Student: The target is an ABM domain-containing protein from Alphaproteobacteria.

Target sequence: MANNKPKLFLFAVIQVKPEYFSAAKAALDEIIQPTLQEPGCHVFSAFVSKDRSDTLHLFECFENEDALNAHYAQDYTTSVFKKYETWLSAPVEVTKMYASSQVSWEQFHA

Starting nanobody sequence: QVQLVESGGGLVQPGGSLRLSCAASGFTFSRGKMTWVRQAPGKGPEWIADIEGEKPKIRDDSTKGRFTISRDNAKNTLYLQMTSLKPEDTALYYCTALYSVDGDGTRFRLYRGPGTQVTVSS

Tutor: All structures and effects on binding here are a prediction model's presumably reasonable guesses, not measurements.

Student: With the starting nanobody as the reference, what do F108M and L110W do together?

Tutor: In the binder's CDR3, Phe108 and Leu110 both rest against the target's Tyr72 and Phe81. Phe108 also touches target Val94 and shares a backbone hydrogen bond with Val92. Predicted binding is far weaker for the mutant, which cannot be placed reliably on the target. Removing one ring and adding a larger one nearby may spoil the hydrophobic fit, though either mutation could be responsible.

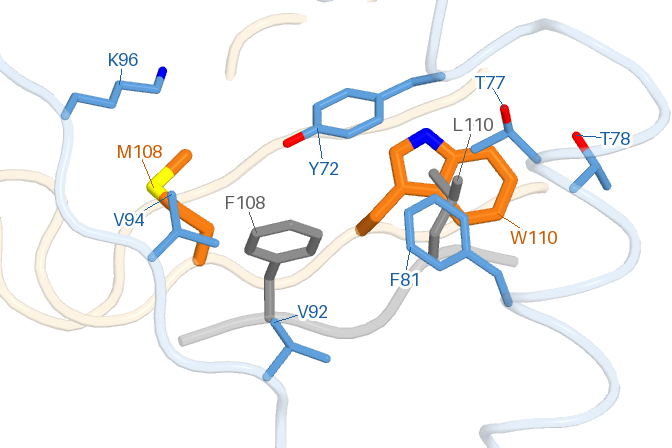
F108M and L110W near target Tyr72, Phe81 and Val94, with old side chains gray, new ones orange and target residues blue. Here and below, any dashes link polar atoms that lie close in one sampled model; some don't hold up in repeat predictions, and the text doesn't count them.

Student: What about K33T with T106D?

Tutor: Lys33 in CDR1 hydrogen-bonds to the target's Asn69, while Thr106 in CDR3 pairs its backbone with that of target Val94. Computed binding goes down sharply, and no dependable complex emerges. Losing the Asn69 bond or placing a charge beside the target's strand could each be costly.

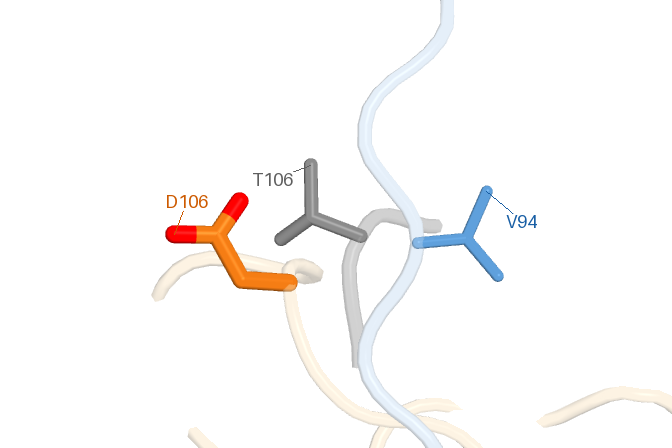
T106D beside target Val94, with the mutant laid onto the reference's pose.

Student: And R109L alone?

Tutor: Arg109 in CDR3 lies against Pro91 in a target loop. Predicted affinity is higher with leucine, so this mutant becomes the reference. Leu109 keeps the same contact, and an uncharged hydrocarbon side chain probably suits the proline ring better.

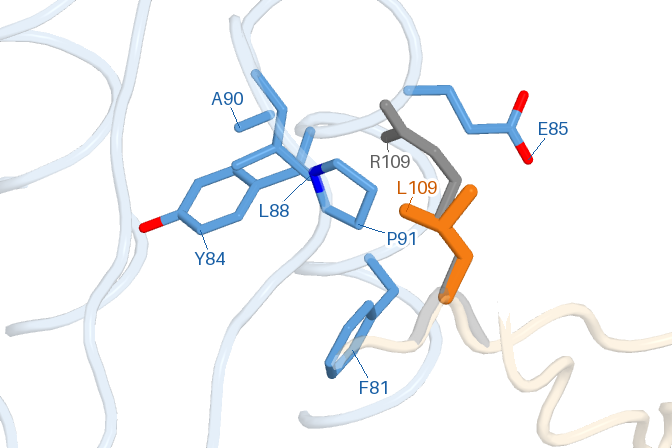
R109L among target Glu85, Leu88, Ala90 and Pro91.

Student: How does T106F compare with that?

Tutor: The binder's Thr106 holds target Val94 through a backbone hydrogen bond. The mutant is far inferior by the score, and its position on the target is uncertain. Phenylalanine has the same backbone groups, so the trouble may be fitting a large, rigid ring beside the paired strands.

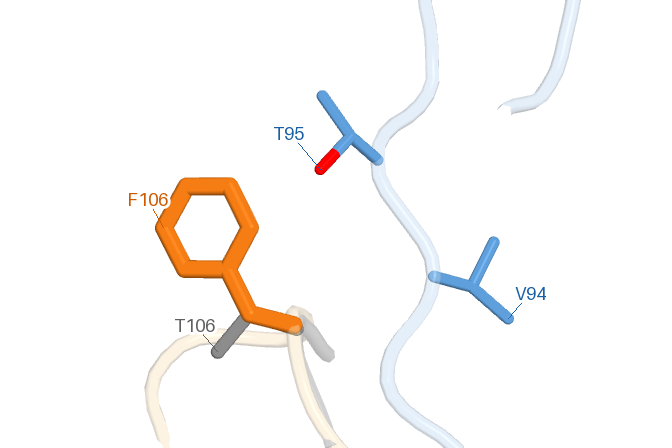
T106F next to target Val94 and Thr95.

Student: What happens with F108V and Y111N?

Tutor: In the reference, binder Phe108 touches the target's Tyr72, Phe81, Val92 and Val94, and Tyr111, also in CDR3, leans on target Glu85. Predicted affinity is much lower, with no trustworthy arrangement to inspect. Both mutations replace a ring with something smaller, so lost packing is a plausible cause.

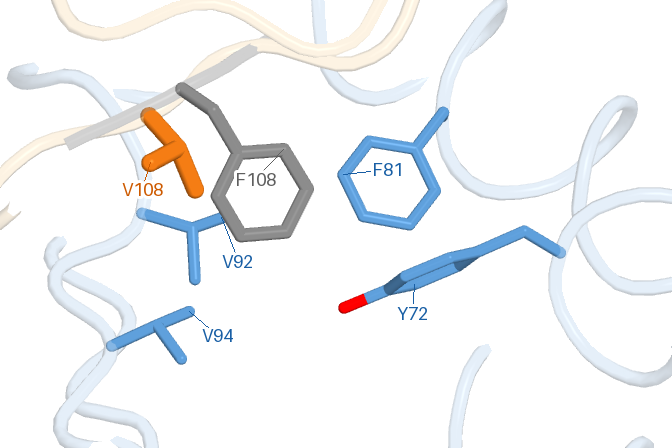
F108V facing target Tyr72, Phe81, Val92 and Val94.

Student: What comes of D104T with L109W?

Tutor: Asp104 in CDR3 has no lasting contact with the target, and binder Leu109 touches only target Pro91. Computed binding goes up greatly, and both mutations enter the reference. Trp109 spreads across the target's Glu85, Leu88, Ala90 and Pro91, although binder Phe108 loses its packing against Val92. Thr104 still has no steady partner. The broad indole ring is therefore the likelier source of the gain, but removing the aspartate's charge may contribute.

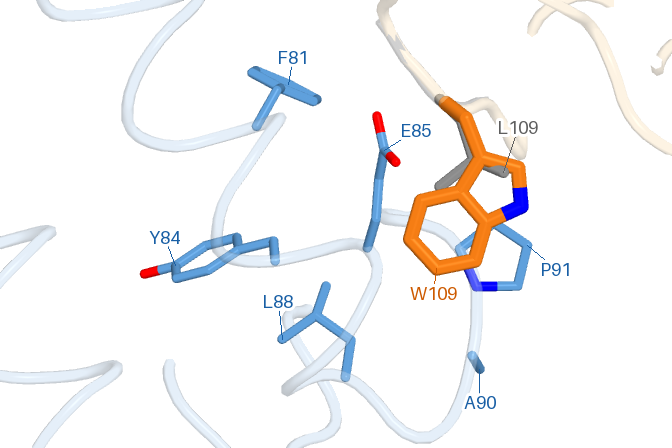
L109W beside target Glu85, Leu88, Ala90 and Pro91.

Student: What does F108R do?

Tutor: The ring of binder Phe108 sits among the target's Tyr72, Phe81 and Val94. With arginine, predicted binding is much weaker. Arg108 keeps the backbone bond to target Val92, touches Val94 and hydrogen-bonds to Tyr72, but it loses Phe81 and comes close to the target's Lys96. One new hydrogen bond probably cannot repay the lost aromatic packing and the repulsion between two positive charges.

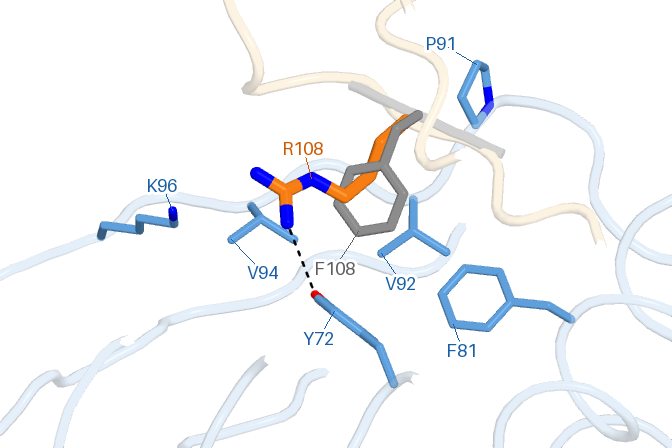
F108R among target Tyr72, Phe81, Val94 and Lys96.

Student: And next door, R107G?

Tutor: Arg107 in CDR3 lies along Glu93 on the target's strand. This mutant is inferior by the score. Gly107 only grazes target Pro91, Val92 and Glu93. Elsewhere, binder Val101 leaves Pro91, while binder Leu110 picks up target Thr78. Glycine removes the side chain's packing and may also loosen the loop.

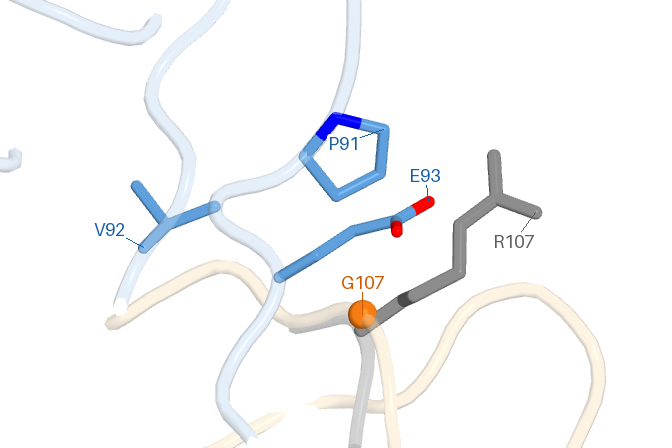
R107G opposite target Pro91, Val92 and Glu93.

Student: How does Y111N fare by itself?

Tutor: The binder's Tyr111 rests against Glu85 on a target helix. Computed binding goes down. Asn111 forms a hydrogen bond to that glutamate, but the binder's framework Arg112 loses its hydrogen bond to target Thr78. The ring's broad contact seems to be worth more here than a small polar link.

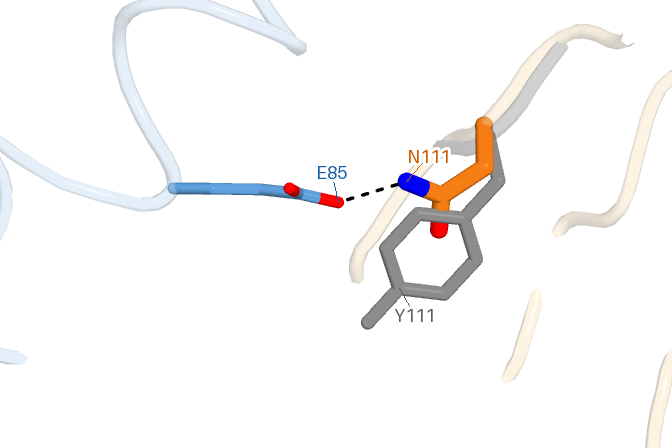
Y111N beside target Glu85.

Student: What about R107K together with W109N?

Tutor: Binder Arg107 touches target Glu93, and binder Trp109 covers the target's Glu85, Leu88, Ala90 and Pro91. The pair gives far lower predicted affinity. Lys107 still meets Glu93, but Asn109 hardly reaches Pro91, and the binder's framework Trp47 loses a hydrogen bond to the backbone of target Asp66. Losing the indole looks like the main cost, though the lysine is not tested separately.

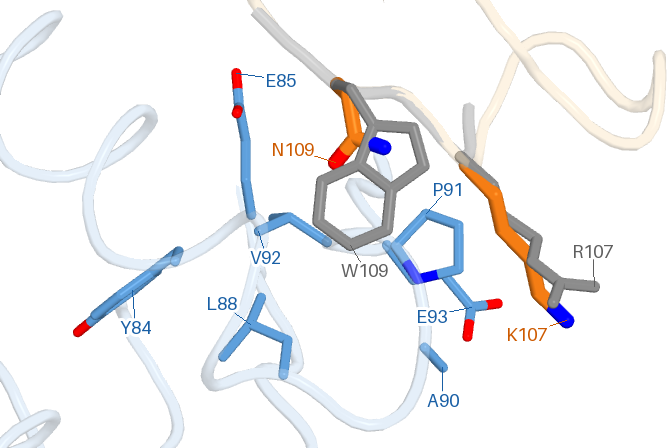
W109N and R107K near target Glu85, Leu88, Pro91 and Glu93.

Student: And F108I with W109V?

Tutor: These adjacent binder rings cover two target patches: Tyr72, Phe81 and Val94 for Phe108, and Glu85, Leu88, Ala90 and Pro91 for Trp109. Computed binding drops steeply. Ile108 retains Phe81, Val94 and its backbone bond but loses Tyr72, while Val109 merely brushes Phe81 and Pro91. Binder Tyr111 also comes off Glu85, although binder Leu110 gains target Thr78. Being hydrophobic is apparently not enough without the size and shape to span these surfaces.

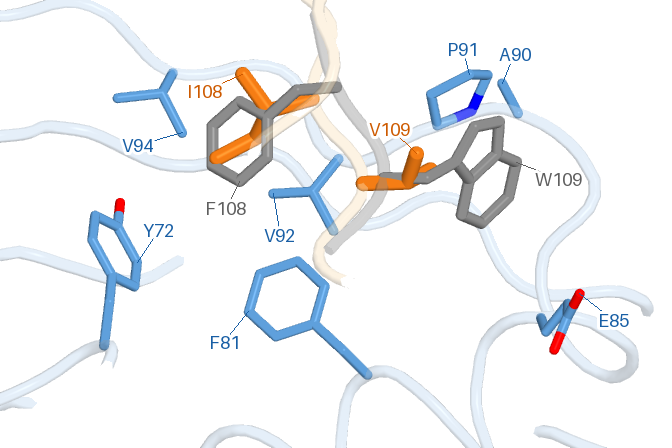
F108I and W109V with target Tyr72, Phe81, Pro91 and Val94.

Student: What is the effect of K33Y plus Y111N?

Tutor: Binder Lys33 donates a hydrogen bond to target Asn69, and binder Tyr111 contacts target Glu85. Predicted binding is far weaker, and the mutant has no convincing placement. Since Y111N alone costs less against the same reference, K33Y probably adds harm, perhaps by crowding a ring into the space beside Asn69.

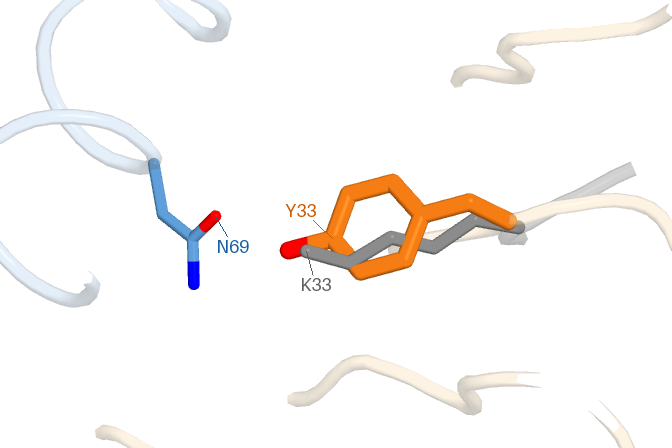
K33Y near target Asn69, with the mutant superimposed on the reference's pose.

Student: How about R107I?

Tutor: The binder's Arg107 runs alongside the target's acidic Glu93. By the score, isoleucine is far inferior. Ile107 touches both Glu93 and target Pro91, while binder Trp109 loses target Glu85. Those contacts do not readily explain so large a drop. A long, positive side chain may simply suit this spot better than a branched, nonpolar one.

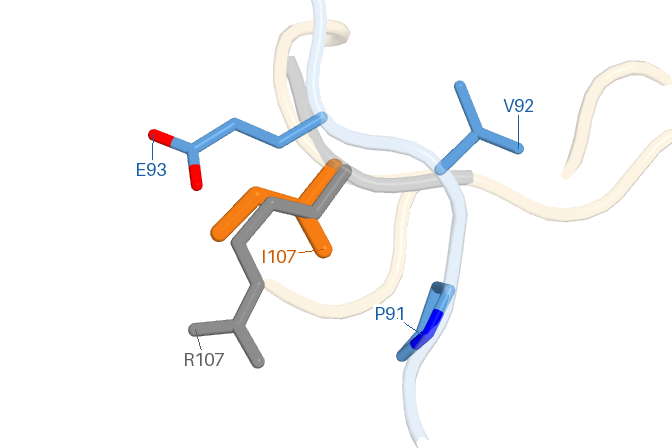
R107I against target Pro91, Val92 and Glu93.

Student: Outside CDR3, what do K33S and D50S do?

Tutor: Lys33 in CDR1 and Asp50 in CDR2 both hydrogen-bond to Asn69 on a target helix. Predicted affinity is lower with the two serines. Ser33 makes no consistent contact, and Ser50 scarcely meets Asn69. Serine can form hydrogen bonds, but it is probably too short to make these ones.

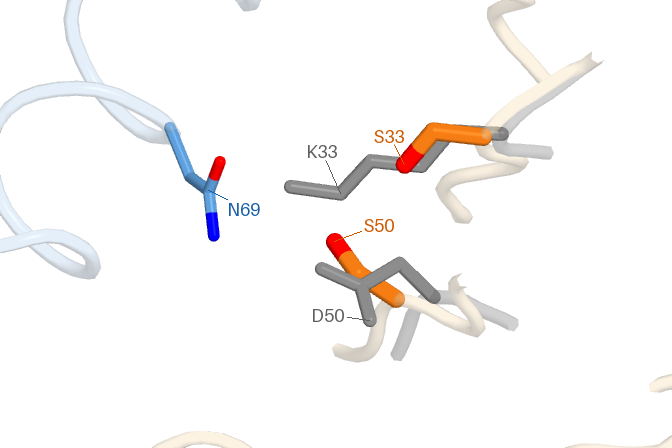
K33S and D50S around target Asn69.

Student: What about I58F with T106L?

Tutor: Ile58 in CDR2 has no stable target contact, and binder Thr106 makes its backbone bond to target Val94. Predicted binding is stronger, making this mutant the reference. Leu106 keeps that bond and adds packing against Val94, whereas Phe58 gains no steady partner. Leucine may offer a nonpolar surface that fits where phenylalanine's ring does not, but an indirect contribution from I58F cannot be excluded.

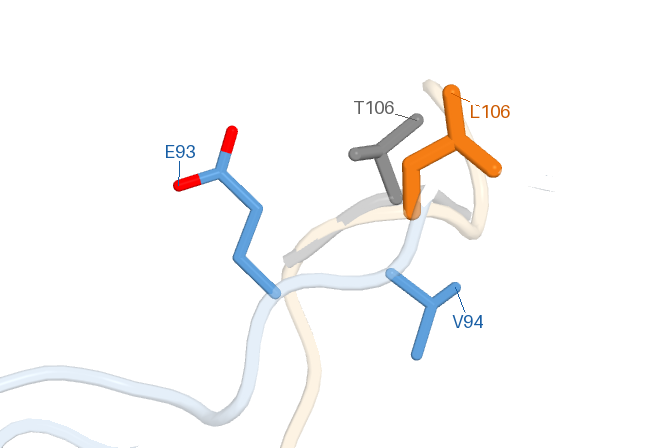
T106L alongside target Glu93 and Val94.

Student: How does V101I compare?

Tutor: Val101 in CDR3 touches the target's Pro91. Computed binding is essentially unchanged, and the reference keeps valine. Ile101 has no persistent contact with the target, which suggests that this particular touch on the proline contributes little.

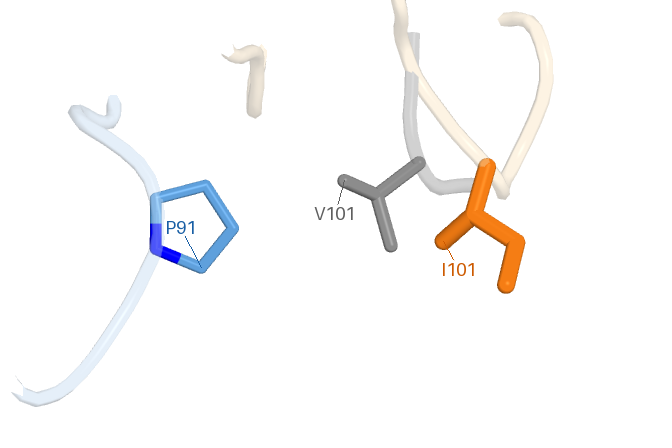
V101I near target Pro91.

Student: And K57R?

Tutor: Lys57 in CDR2 forms a salt bridge with the target's Asp66. Predicted affinity stays about the same, so lysine is retained. Arg57 makes the same bridge, and either positive side chain appears able to serve.

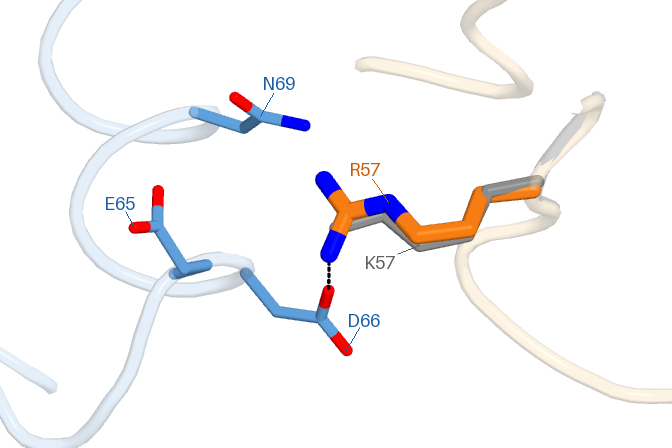
K57R beside target Glu65, Asp66 and Asn69.

Student: What happens when R107G is paired with Y111L?

Tutor: The binder's Arg107 and Tyr111 each lie against a target glutamate, Glu93 and Glu85 respectively. The result is much weaker predicted binding. Gly107 only skims the target from Pro91 to Glu93, and Leu111 makes scant contact with Glu85. The drop exceeds that of R107G alone on the earlier reference, so the two losses may add up.

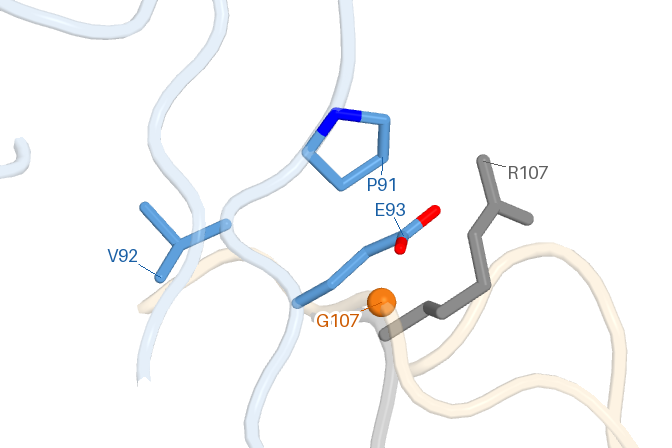
R107G across from target Pro91, Val92 and Glu93.

Student: And V101I with W109N?

Tutor: Binder Val101 and Trp109 both touch target Pro91, with the tryptophan extending over Glu85, Leu88 and Ala90. Computed binding goes down, and the reference stands. Ile101 holds no steady contact, and Asn109 only brushes target Phe81 and Pro91. Because V101I alone is roughly neutral, the missing tryptophan is the probable cause.

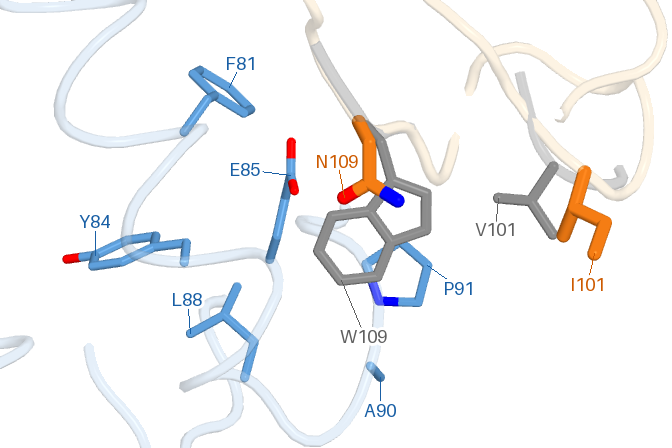
W109N and V101I near target Phe81, Glu85, Leu88 and Pro91.

Student: Which design is best overall?

Tutor: It is the one carrying I58F, D104T, T106L and R109W relative to the start. Its predicted binding is far stronger than the starting nanobody's, and its interface is modelled with confidence.

Final sequence: QVQLVESGGGLVQPGGSLRLSCAASGFTFSRGKMTWVRQAPGKGPEWIADIEGEKPKFRDDSTKGRFTISRDNAKNTLYLQMTSLKPEDTALYYCTALYSVDGTGLRFWLYRGPGTQVTVSS

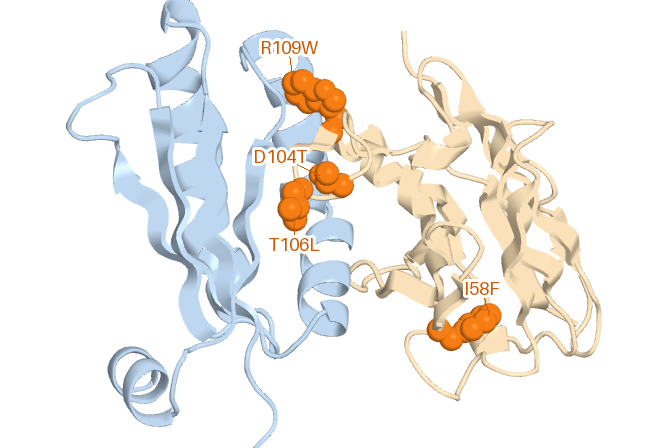
The whole final complex, with the target pale blue, the binder pale orange and the side chains that differ from the start as orange spheres.

Student: So what does this target want from a binder?

Tutor: The predictions favor a CDR3 that pairs its backbone with the target's Val92 and Val94 and covers the neighboring surface with large side chains. That means phenylalanine at binder position 108, with Leu110 beside it, against target Tyr72 and Phe81, and tryptophan at 109 across target Glu85, Leu88, Ala90 and Pro91. They also favor arginine at 107 along target Glu93, tyrosine at 111 on target Glu85, and probably leucine at 106 against Val94.

Along the target's helices, the favored design keeps binder Lys33 and Asp50 bonded to Asn69, and either lysine or arginine at 57 can pair with Asp66. The binder's framework adds Trp47 against target Asp66, Asn69 and Ala70, and Arg112 against target Asp75 and Thr78, though no mutant tests these two.

On the binder, the predictions argue against shrinking the rings at 108, 109 or 111, a positive charge at 108, glycine or isoleucine at 107, phenylalanine at 106, and shortening the polar pair at 33 and 50.